The binder covers a patch of β-strands and neighbouring loops on a lipocalin-like domain-containing protein from Roseiarcaceae bacterium H3SJ34-1. It is a nanobody, numbered sequentially along its chain rather than by an antibody scheme. All structures and binding effects here are computed, not measured.

Target: MGQDSSLRARFYGTWKLIGVDRMDPASGDKLGAGAVQTGFICYTDESRVMVLICRQEPDGSEPVFTSYAGSWHIEGDAVIHTVEMATRKPWVGTRQVRHFTFEGNRLILTPPTSHDFNHNKITQRSLTWEKVSQAR

Starting binder: QVQLQESGGGLVQPGGSLRLSCAASGSTFTVFNSGWYRQVPGKERELVATILDSGATFFADSARGRFTISRGNAKNTVYLQMNNLKPEDTAVYYCWSDIFSGKLRFTWGQGTQVTVSS

The two are predicted to dock like this:
């Protein structure tokens, strides 16, 4: 059981989603804001990961929650979430690959590019997480 | 370091066919999503086709029904089969891929010229 204990320890704790940036990776152009997203991700020293994301559409429709939980480990500059349970059944048993960078007390996670059906474009998303401060 | 290499471009008459290939090479890597853009001189790049790591495919309206996108068994090669080609399809075609090899990187090829002319 080998772990990079220093790097792993940087993940431990509860993180709150504070921003989602979207870009066209071919042009480098920033894309406009979509639905408001909030959420939490928790990493434990027992290699457990838990994700809850709430998406609120600008049109005022009911918020949609997406959640999954499973195990995690680090491969190079990516954190791998191996999904054991999820609100979306096809996600169970999959590897959710996230490129990560740390910037101060923030963790930036970037999934692989996606197709934007509405605009027929490639979209790359970066999710910025901030560790929840504890009182005193 | 992983590189992408396009091939299969060339000169073809209207109504003809071409098959473009895009091969990823380098040390150990995994390819996730891939696709093709094209660029006509003086115009913005146009997304032509996308294939997800799941195998799902998507096409621009201008390509739907005429083009198909697929992968080789090892996912190291992406193909664009272009049938019933029209002069409007003349462009430089670029493949792209998300490639993981210790890092997840969006990678472009160098492009291959397709010319449809009688």
């Amino acid at each position: 059981m080998g772990q990079d204990s220093s790097l792993r320890a940087r993940f431990y704790g509860t993180w709150k989603l504070i921003g989602v940036d979207r870009m066209d990776p071919a042009s480098g152009d920033k894309l406009g804001a979509g639905a408001v997203q909030t959420g939490f991700i928790c990493y434990t020293d027992e290699s457990r990961v838990m994700v809850l994301i709430c998406r609120q559409e600008p049109d005022g429709s009911e918020p949609v929650f997406t959640s999954y939980a499973g195990s995690w480990h680090i491969e190079g500059d990516a954190v791998i979430h191996t999904v054991e349970m999820a609100t979306r059944k096809p996600w169970v048993g999959t590897r959710q690959v996230r490129h990560f960078t740390f910037e101060g007390n923030r963790l930036i996670l970037t999934p692989p590019t996606s197709h934007d059906f509405n605009h027929n474009k490639i979209t790359q998303r970066s999710l910025t997480w901030e560790k929840v401060s504890q009182a005193r | 370091q992983v590189q992408l290499q396009e091939s299969g471009g060339g000169l073809v008459q209207p109504g003809g066919s071409l098959r473009l290939s895009c091969a990823a090479s380098g040390s150990t890597f995994t390819v996730f999503n891939s696709g093709w853009y094209r660029q006509v001189p003086g115009k913005e790049r146009e997304l032509v086709a996308t294939i997800l790591d799941s195998g799902a495919t998507f096409f621009a309206d201008s390509a739907r029904g005429r083009f198909t996108i697929s992968r080789g068994n090892a996912k190291n090669t992406v193909y664009l089969q272009m049938n019933n080609l029209k002069p409007e399809d003349t462009a430089v075609y670029y493949c792209w891929s998300d490639i993981f090899s210790g890092k997840l990187r969006f990678t472009w090829g160098q492009g291959t010229q397709v010319t449809v002319s009688s």

Each variant is compared with the reference, the best design so far. Swaps are always in the binder.

## Variant 1

Q: With Phe32→Leu and Lys103→Arg, does the binder hold on as well as before?

A: Yes, and it is predicted to hold far better. In CDR1, Leu32 keeps phenylalanine's contact with the target's Val97. In CDR3, lysine only grazes the target's Asp77, whereas arginine rests against it and forms a salt bridge. The binder's Tyr37 also gains a hydrogen bond to the backbone of target Ile122. Neither swap can be credited alone, and both enter the new reference.

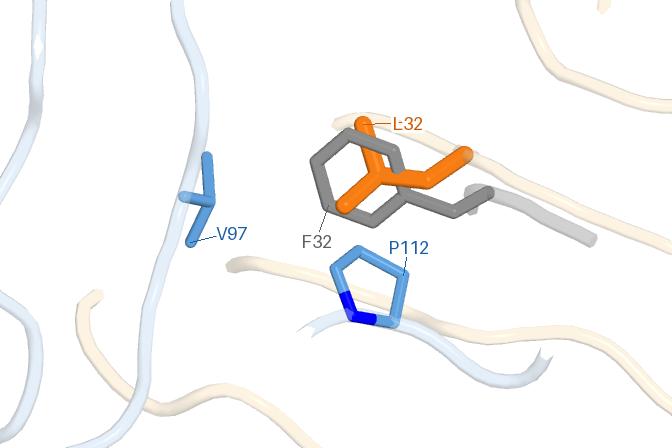
Phe32→Leu near target Val97 and Pro112, with the old side chain gray, the new one orange and target residues blue. Throughout, dashed lines are the polar contacts of just the one model drawn; the text follows the consensus of the predictions, so the two can differ.

## Variant 2

Q: Do Thr50→Asn, Phe58→Gln and Phe106→Leu improve or worsen binding?

A: They worsen predicted binding. In CDR2, Asn50 loses threonine's hydrogen bond to target His115, and Gln58 touches only Phe117 where phenylalanine meets both target rings. In CDR3, Leu106 keeps target Pro25 but gives up Thr113, Ile122 and Gln124. Thinner cover over the rings is one possible cause. The reference stays.

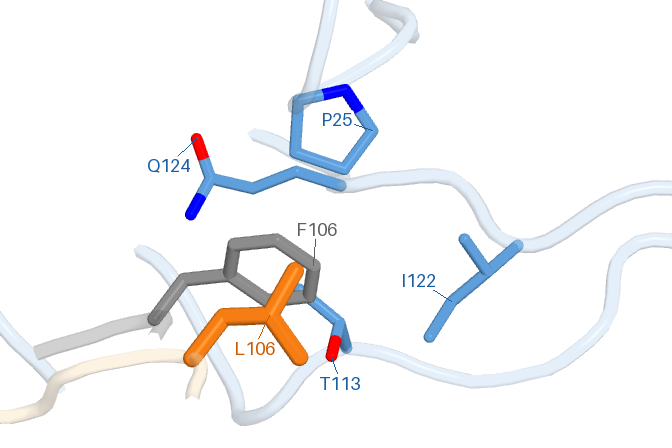
Phe106→Leu with target Pro25, Thr113, Ile122 and Gln124.

## Variant 3

Q: How do Phe58→Leu, Asp98→Phe and Arg103→Asn alter the interaction?

A: The predicted interaction is greatly diminished, with no reliable binding arrangement to inspect. In the reference, CDR3's Asp98 lies against target Pro112 and hydrogen-bonds to both the side chain and backbone of Thr113. A phenylalanine side chain cannot make those bonds. The other swaps remove the ring facing target His115 and the charge facing Asp77, so each may contribute.

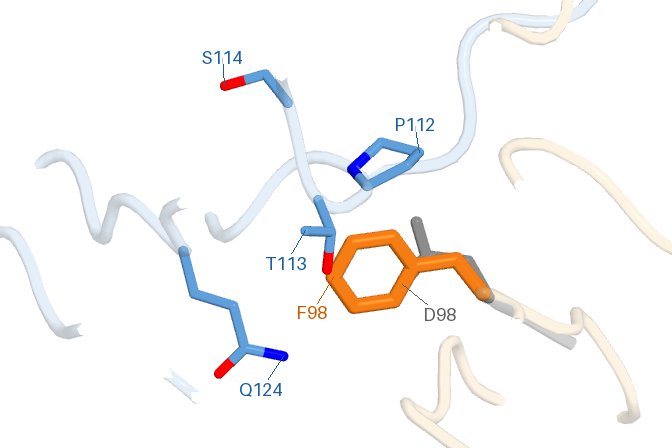
Asp98→Phe, laid onto the reference pose, with target Pro112, Thr113, Ser114 and Gln124.

## Variant 4

Q: Are Phe58→His, Phe100→Gly and Gly102→Ser enhancing, neutral or detrimental?

A: Strongly detrimental in the prediction, which leaves the binder's placement uncertain. In the reference, CDR3's Phe100 covers target Glu75, Ala78, Ile80 and Val97. Glycine offers no side chain to that largely hydrophobic patch, a likely cost. His58 is more polar than the ring it replaces, and Ser102 alters a residue whose backbone bonds to target Asp77.

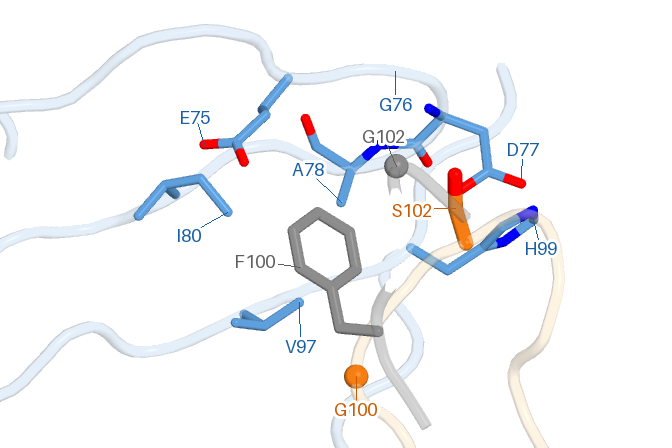
Phe100→Gly and Gly102→Ser, laid onto the reference pose, with target Glu75, Gly76, Asp77, Ala78, Ile80 and Val97.

## Variant 5

Q: Should Leu32→Phe, Phe58→His and Arg103→Lys go into affinity maturation?

A: No; they are predicted to undermine binding. Phe32 touches target Val97 and Pro112, and His58 still meets His115 and Phe117. Lys103 stays against target Asp77 without the salt bridge, while the binder's Tyr37 and Thr50 lose hydrogen bonds. Undoing the first variant's swaps may explain the decline, so histidine's own effect is unclear.

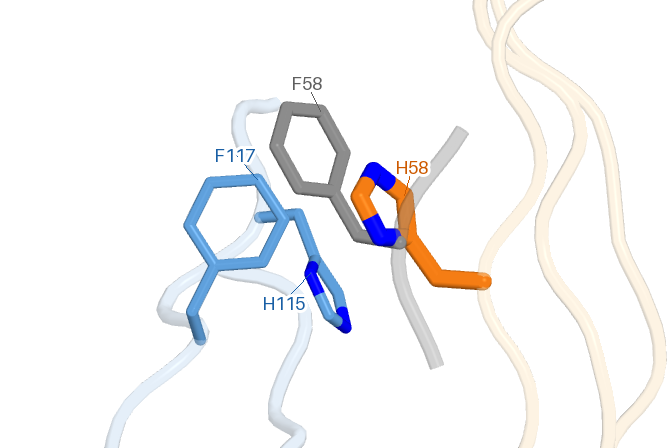
Phe58→His with target His115 and Phe117.

## Variant 6

Q: Do Asn33→Ala, Phe58→Gly and Gly102→Met make the binder stickier?

A: No, it is modelled as less sticky. In CDR1, Ala33 loses asparagine's hydrogen bond to the backbone of target Thr113. Gly58 hardly reaches the target's His115 and Phe117. Met102 preserves the backbone bond to target Asp77, making the other two swaps likelier causes.

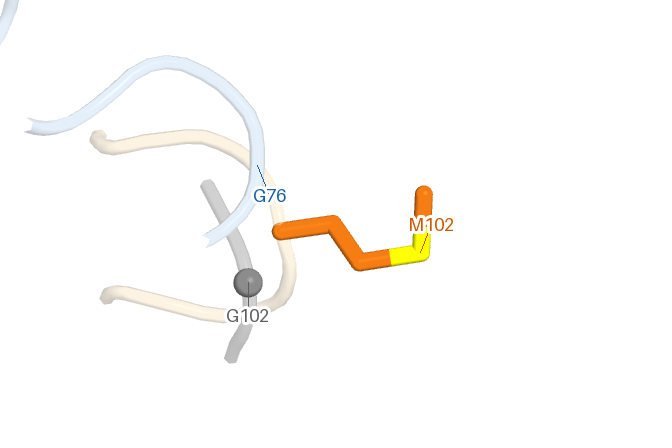
Gly102→Met beside target Gly76.

## Variant 7

Q: Does the binder keep its grip with Asp53→Glu, Gly102→Tyr and Phe106→Leu?

A: Yes, and the predicted grip improves. Tyr102 keeps the backbone bond to target Asp77 and adds contact with Gly76, plausibly because its broad ring can lie against a residue with no side chain. CDR2's Glu53 brushes target Arg95, where aspartate has no steady contact. Leu106 again retains only target Pro25, and the binder's Arg103 loses its salt bridge, so neither those wider contacts nor the bridge seems essential. All three swaps enter the new reference.

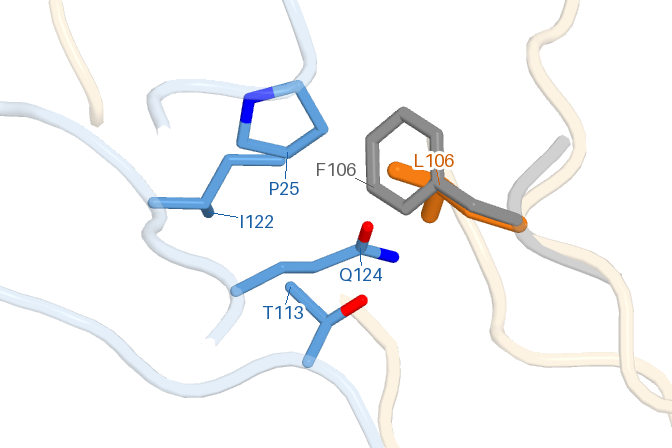
Phe106→Leu with target Pro25, Thr113, Ile122 and Gln124.

## Variant 8

Q: Is binding better or worse with Leu32→Ile, Glu53→Arg and Phe58→Ile?

A: Much worse, by prediction, and no dependable complex emerges. Arg53 puts a positive charge near the target's Arg95, and Ile58 removes the aromatic face from His115 and Phe117. Ile32 branches closer to the backbone than leucine and may fit differently against target Val97 and Pro112. These explanations remain untested.

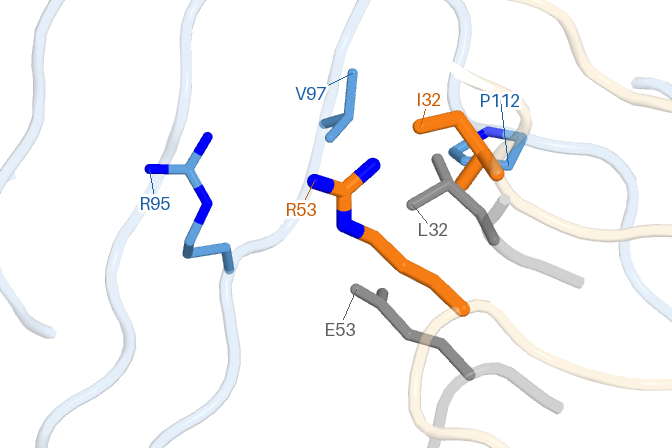
Leu32→Ile and Glu53→Arg with target Arg95, Val97 and Pro112.

## Variant 9

Q: What do Leu32→Met, Phe100→Pro and Leu104→Phe do to the interaction?

A: They sharply diminish it in the prediction, and the binder shifts. Met32 keeps target Pro112 but loses Val97. Pro100 leaves phenylalanine's patch for target Asp77 and His99. CDR3's Leu104 touches target Val97 and His99 and bonds through its backbone to Asp77, but Phe104 lands by Asp21, Met23, Gln124, Arg125 and Ser126. A new salt bridge from binder Glu53 to target Arg95 apparently cannot offset this rearrangement.

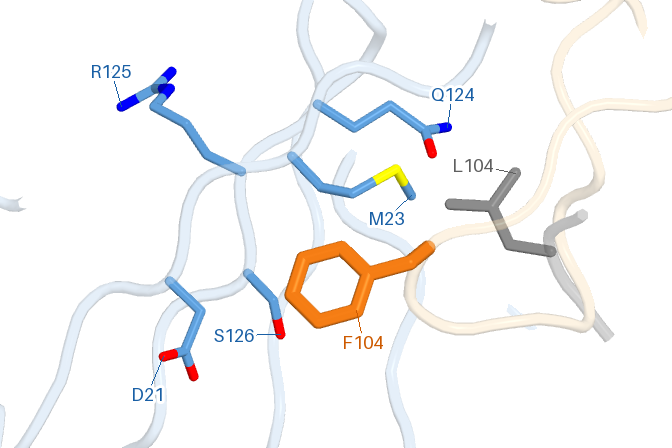
Leu104→Phe, with the old binder laid onto the new pose, near target Asp21, Met23, Gln124, Arg125 and Ser126.

## Variant 10

Q: How would you classify Asp98→Val, Tyr102→Gly and Leu106→Phe?

A: As highly detrimental to predicted affinity, with no trustworthy placement. Gly102 and Phe106 both occur in an earlier reference, so suspicion falls mainly on Val98. Its nonpolar side chain cannot replace aspartate's hydrogen bonds to target Thr113.

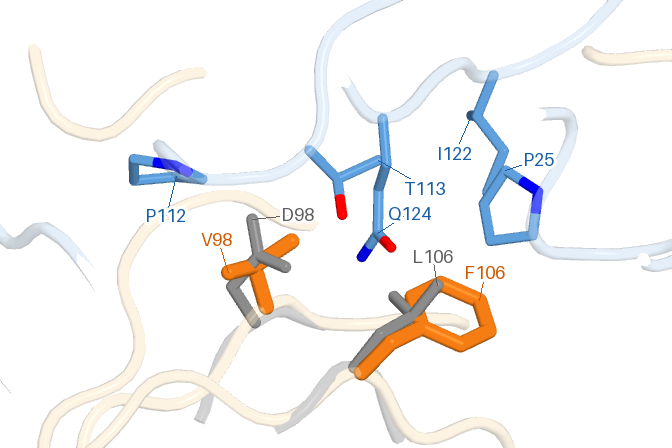
Leu106→Phe and Asp98→Val, laid onto the reference pose, with target Pro25, Pro112, Thr113, Ile122 and Gln124.

## Variant 11

Q: Are Leu32→Val and Asp98→Ser worth carrying forward?

A: No; computed binding weakens. The shorter Val32 keeps target Pro112 but loses Val97. Ser98 retains Pro112 and the bond to the Thr113 backbone, losing the bond to its side chain. The decline is milder than in the variants with Phe98 or Val98, suggesting that a small polar residue partly substitutes for aspartate.

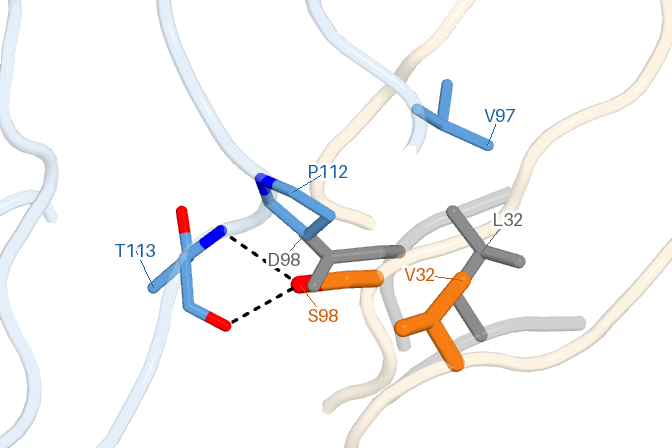
Asp98→Ser and Leu32→Val with target Val97, Pro112 and Thr113.

## Variant 12

Q: Is the binder stickier with Asn33→Ser and Leu106→Lys?

A: No, it is expected to be far less sticky, and its position is unresolved. Serine may be too short for asparagine's bond to the backbone of target Thr113. Lysine brings a charge beside the target's nonpolar Pro25. The Ala33 variant loses that bond yet still docks, hinting that Lys106 matters here.

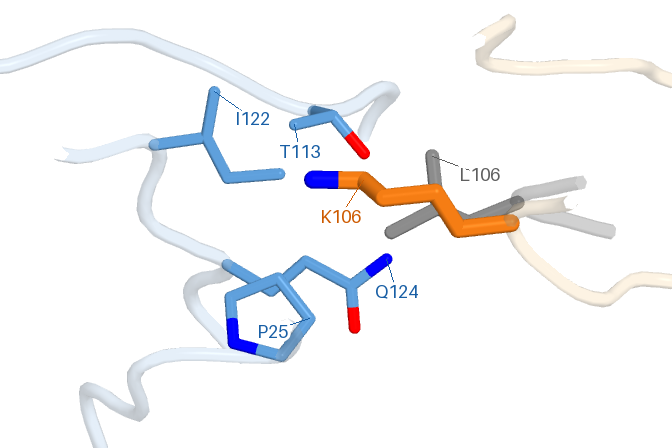
Leu106→Lys, laid onto the reference pose, with target Pro25, Thr113, Ile122 and Gln124.

## Variant 13

Q: Does the binder hold on as well with Phe100→Asn and Leu106→Val?

A: No, its predicted hold is much weaker. Val106 keeps target Pro25 and adds Ile122. The smaller, polar Asn100 only skims target Ala78 and Val97, losing Glu75 and Ile80. Uncovering this patch is the likelier cause, consistent with the Gly100 and Pro100 variants.

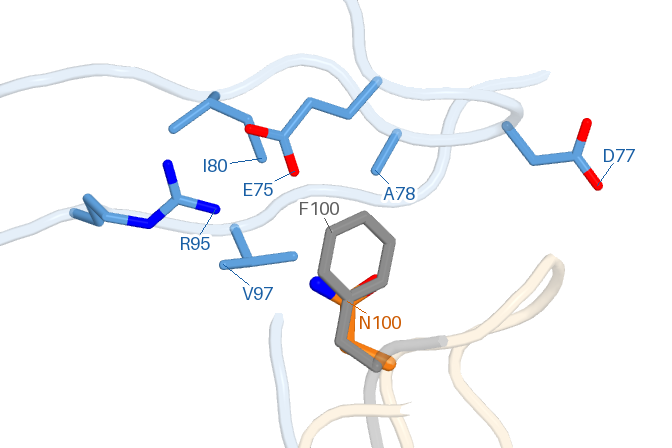
Phe100→Asn with target Glu75, Asp77, Ala78, Ile80, Arg95 and Val97.

## Variant 14

Q: Do Leu32→Ile, Asp98→Ile and Leu106→Tyr help or hurt binding?

A: They hurt predicted binding severely, leaving no credible arrangement. Ile98 is another nonpolar replacement for the residue that bonds to target Thr113. Ile32 changes the shape facing target Val97, and Tyr106 adds bulk and a hydroxyl near Pro25, so either could add to the loss.

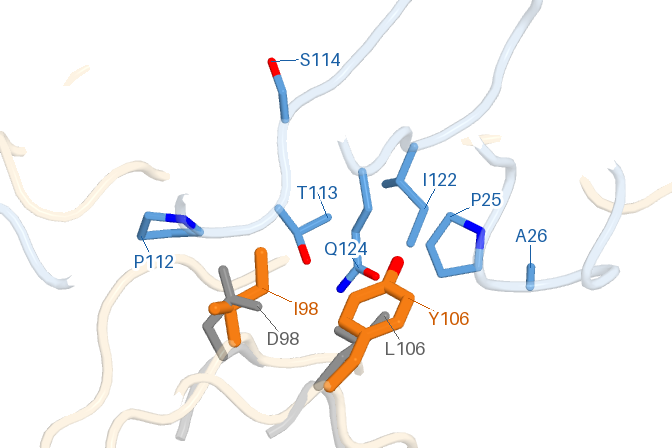
Leu106→Tyr and Asp98→Ile, laid onto the reference pose, with target Pro25, Ala26, Pro112, Thr113, Ile122 and Gln124.

## Variant 15

Q: How do Thr50→Val and Glu53→Thr affect the interaction?

A: They leave the predicted interaction about the same. Valine, shaped like threonine, keeps contact with target His115 and Phe117 without the hydrogen bond. Thr53 gives up glutamate's faint contact with target Arg95. Neither lost interaction appears important, and the reference stays.

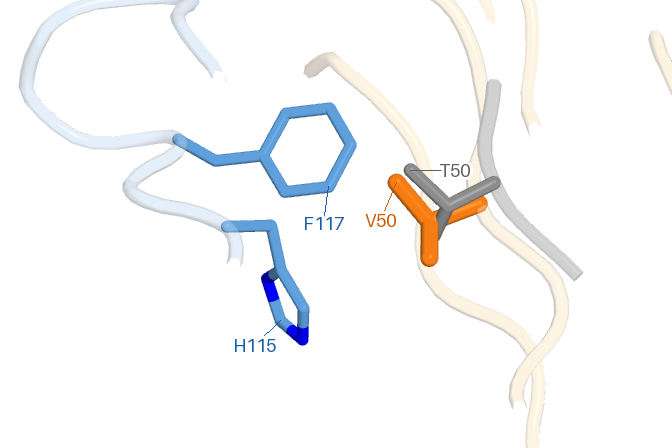
Thr50→Val with target His115 and Phe117.

## The final design

The best design is variant 7, predicted to bind far better than the start, with a confidently modelled interface. It carries Phe32→Leu, Asp53→Glu, Gly102→Tyr, Lys103→Arg and Phe106→Leu.

Final binder: QVQLQESGGGLVQPGGSLRLSCAASGSTFTVLNSGWYRQVPGKERELVATILESGATFFADSARGRFTISRGNAKNTVYLQMNNLKPEDTAVYYCWSDIFSYRLRLTWGQGTQVTVSS

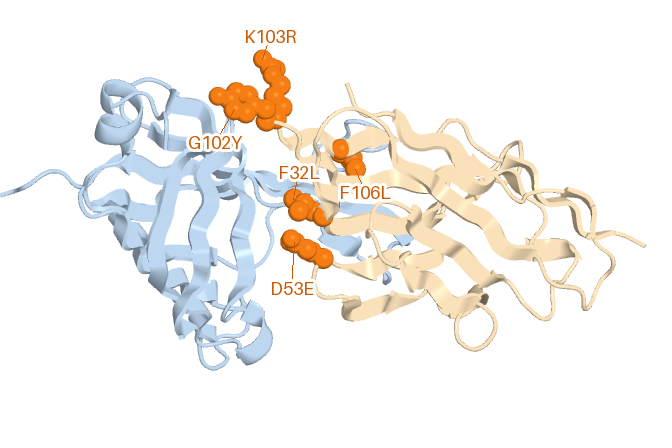
The final complex, with the target pale blue, the binder pale orange and side chains that differ from the start as orange spheres.

## What the target wants

Because every variant combines swaps, these preferences are inferences. The predictions favor three binder anchors: Asp98 hydrogen-bonding to target Thr113, Phe100 covering Ala78, Ile80 and Val97, and Phe58 against His115 and Phe117. Every variant replacing one of them fares worse.

Around these, they favor binder Leu32 and Leu104 near target Val97, Asn33 bonding to Thr113, Tyr102 and Arg103 along the Gly76–Asp77 loop, and a hydrophobic residue such as Leu106 by Pro25. Binder position 50 accepts threonine or valine, and position 53 seems to contribute little. The binder's Tyr37, Leu47, Trp96 and Trp108, never swapped, all meet target Ile122.

The predictions argue against a nonpolar side chain at binder position 98, a small or polar one at 100, and losing phenylalanine at 58. More tentatively, they also disfavor a positive charge at 53 or 106.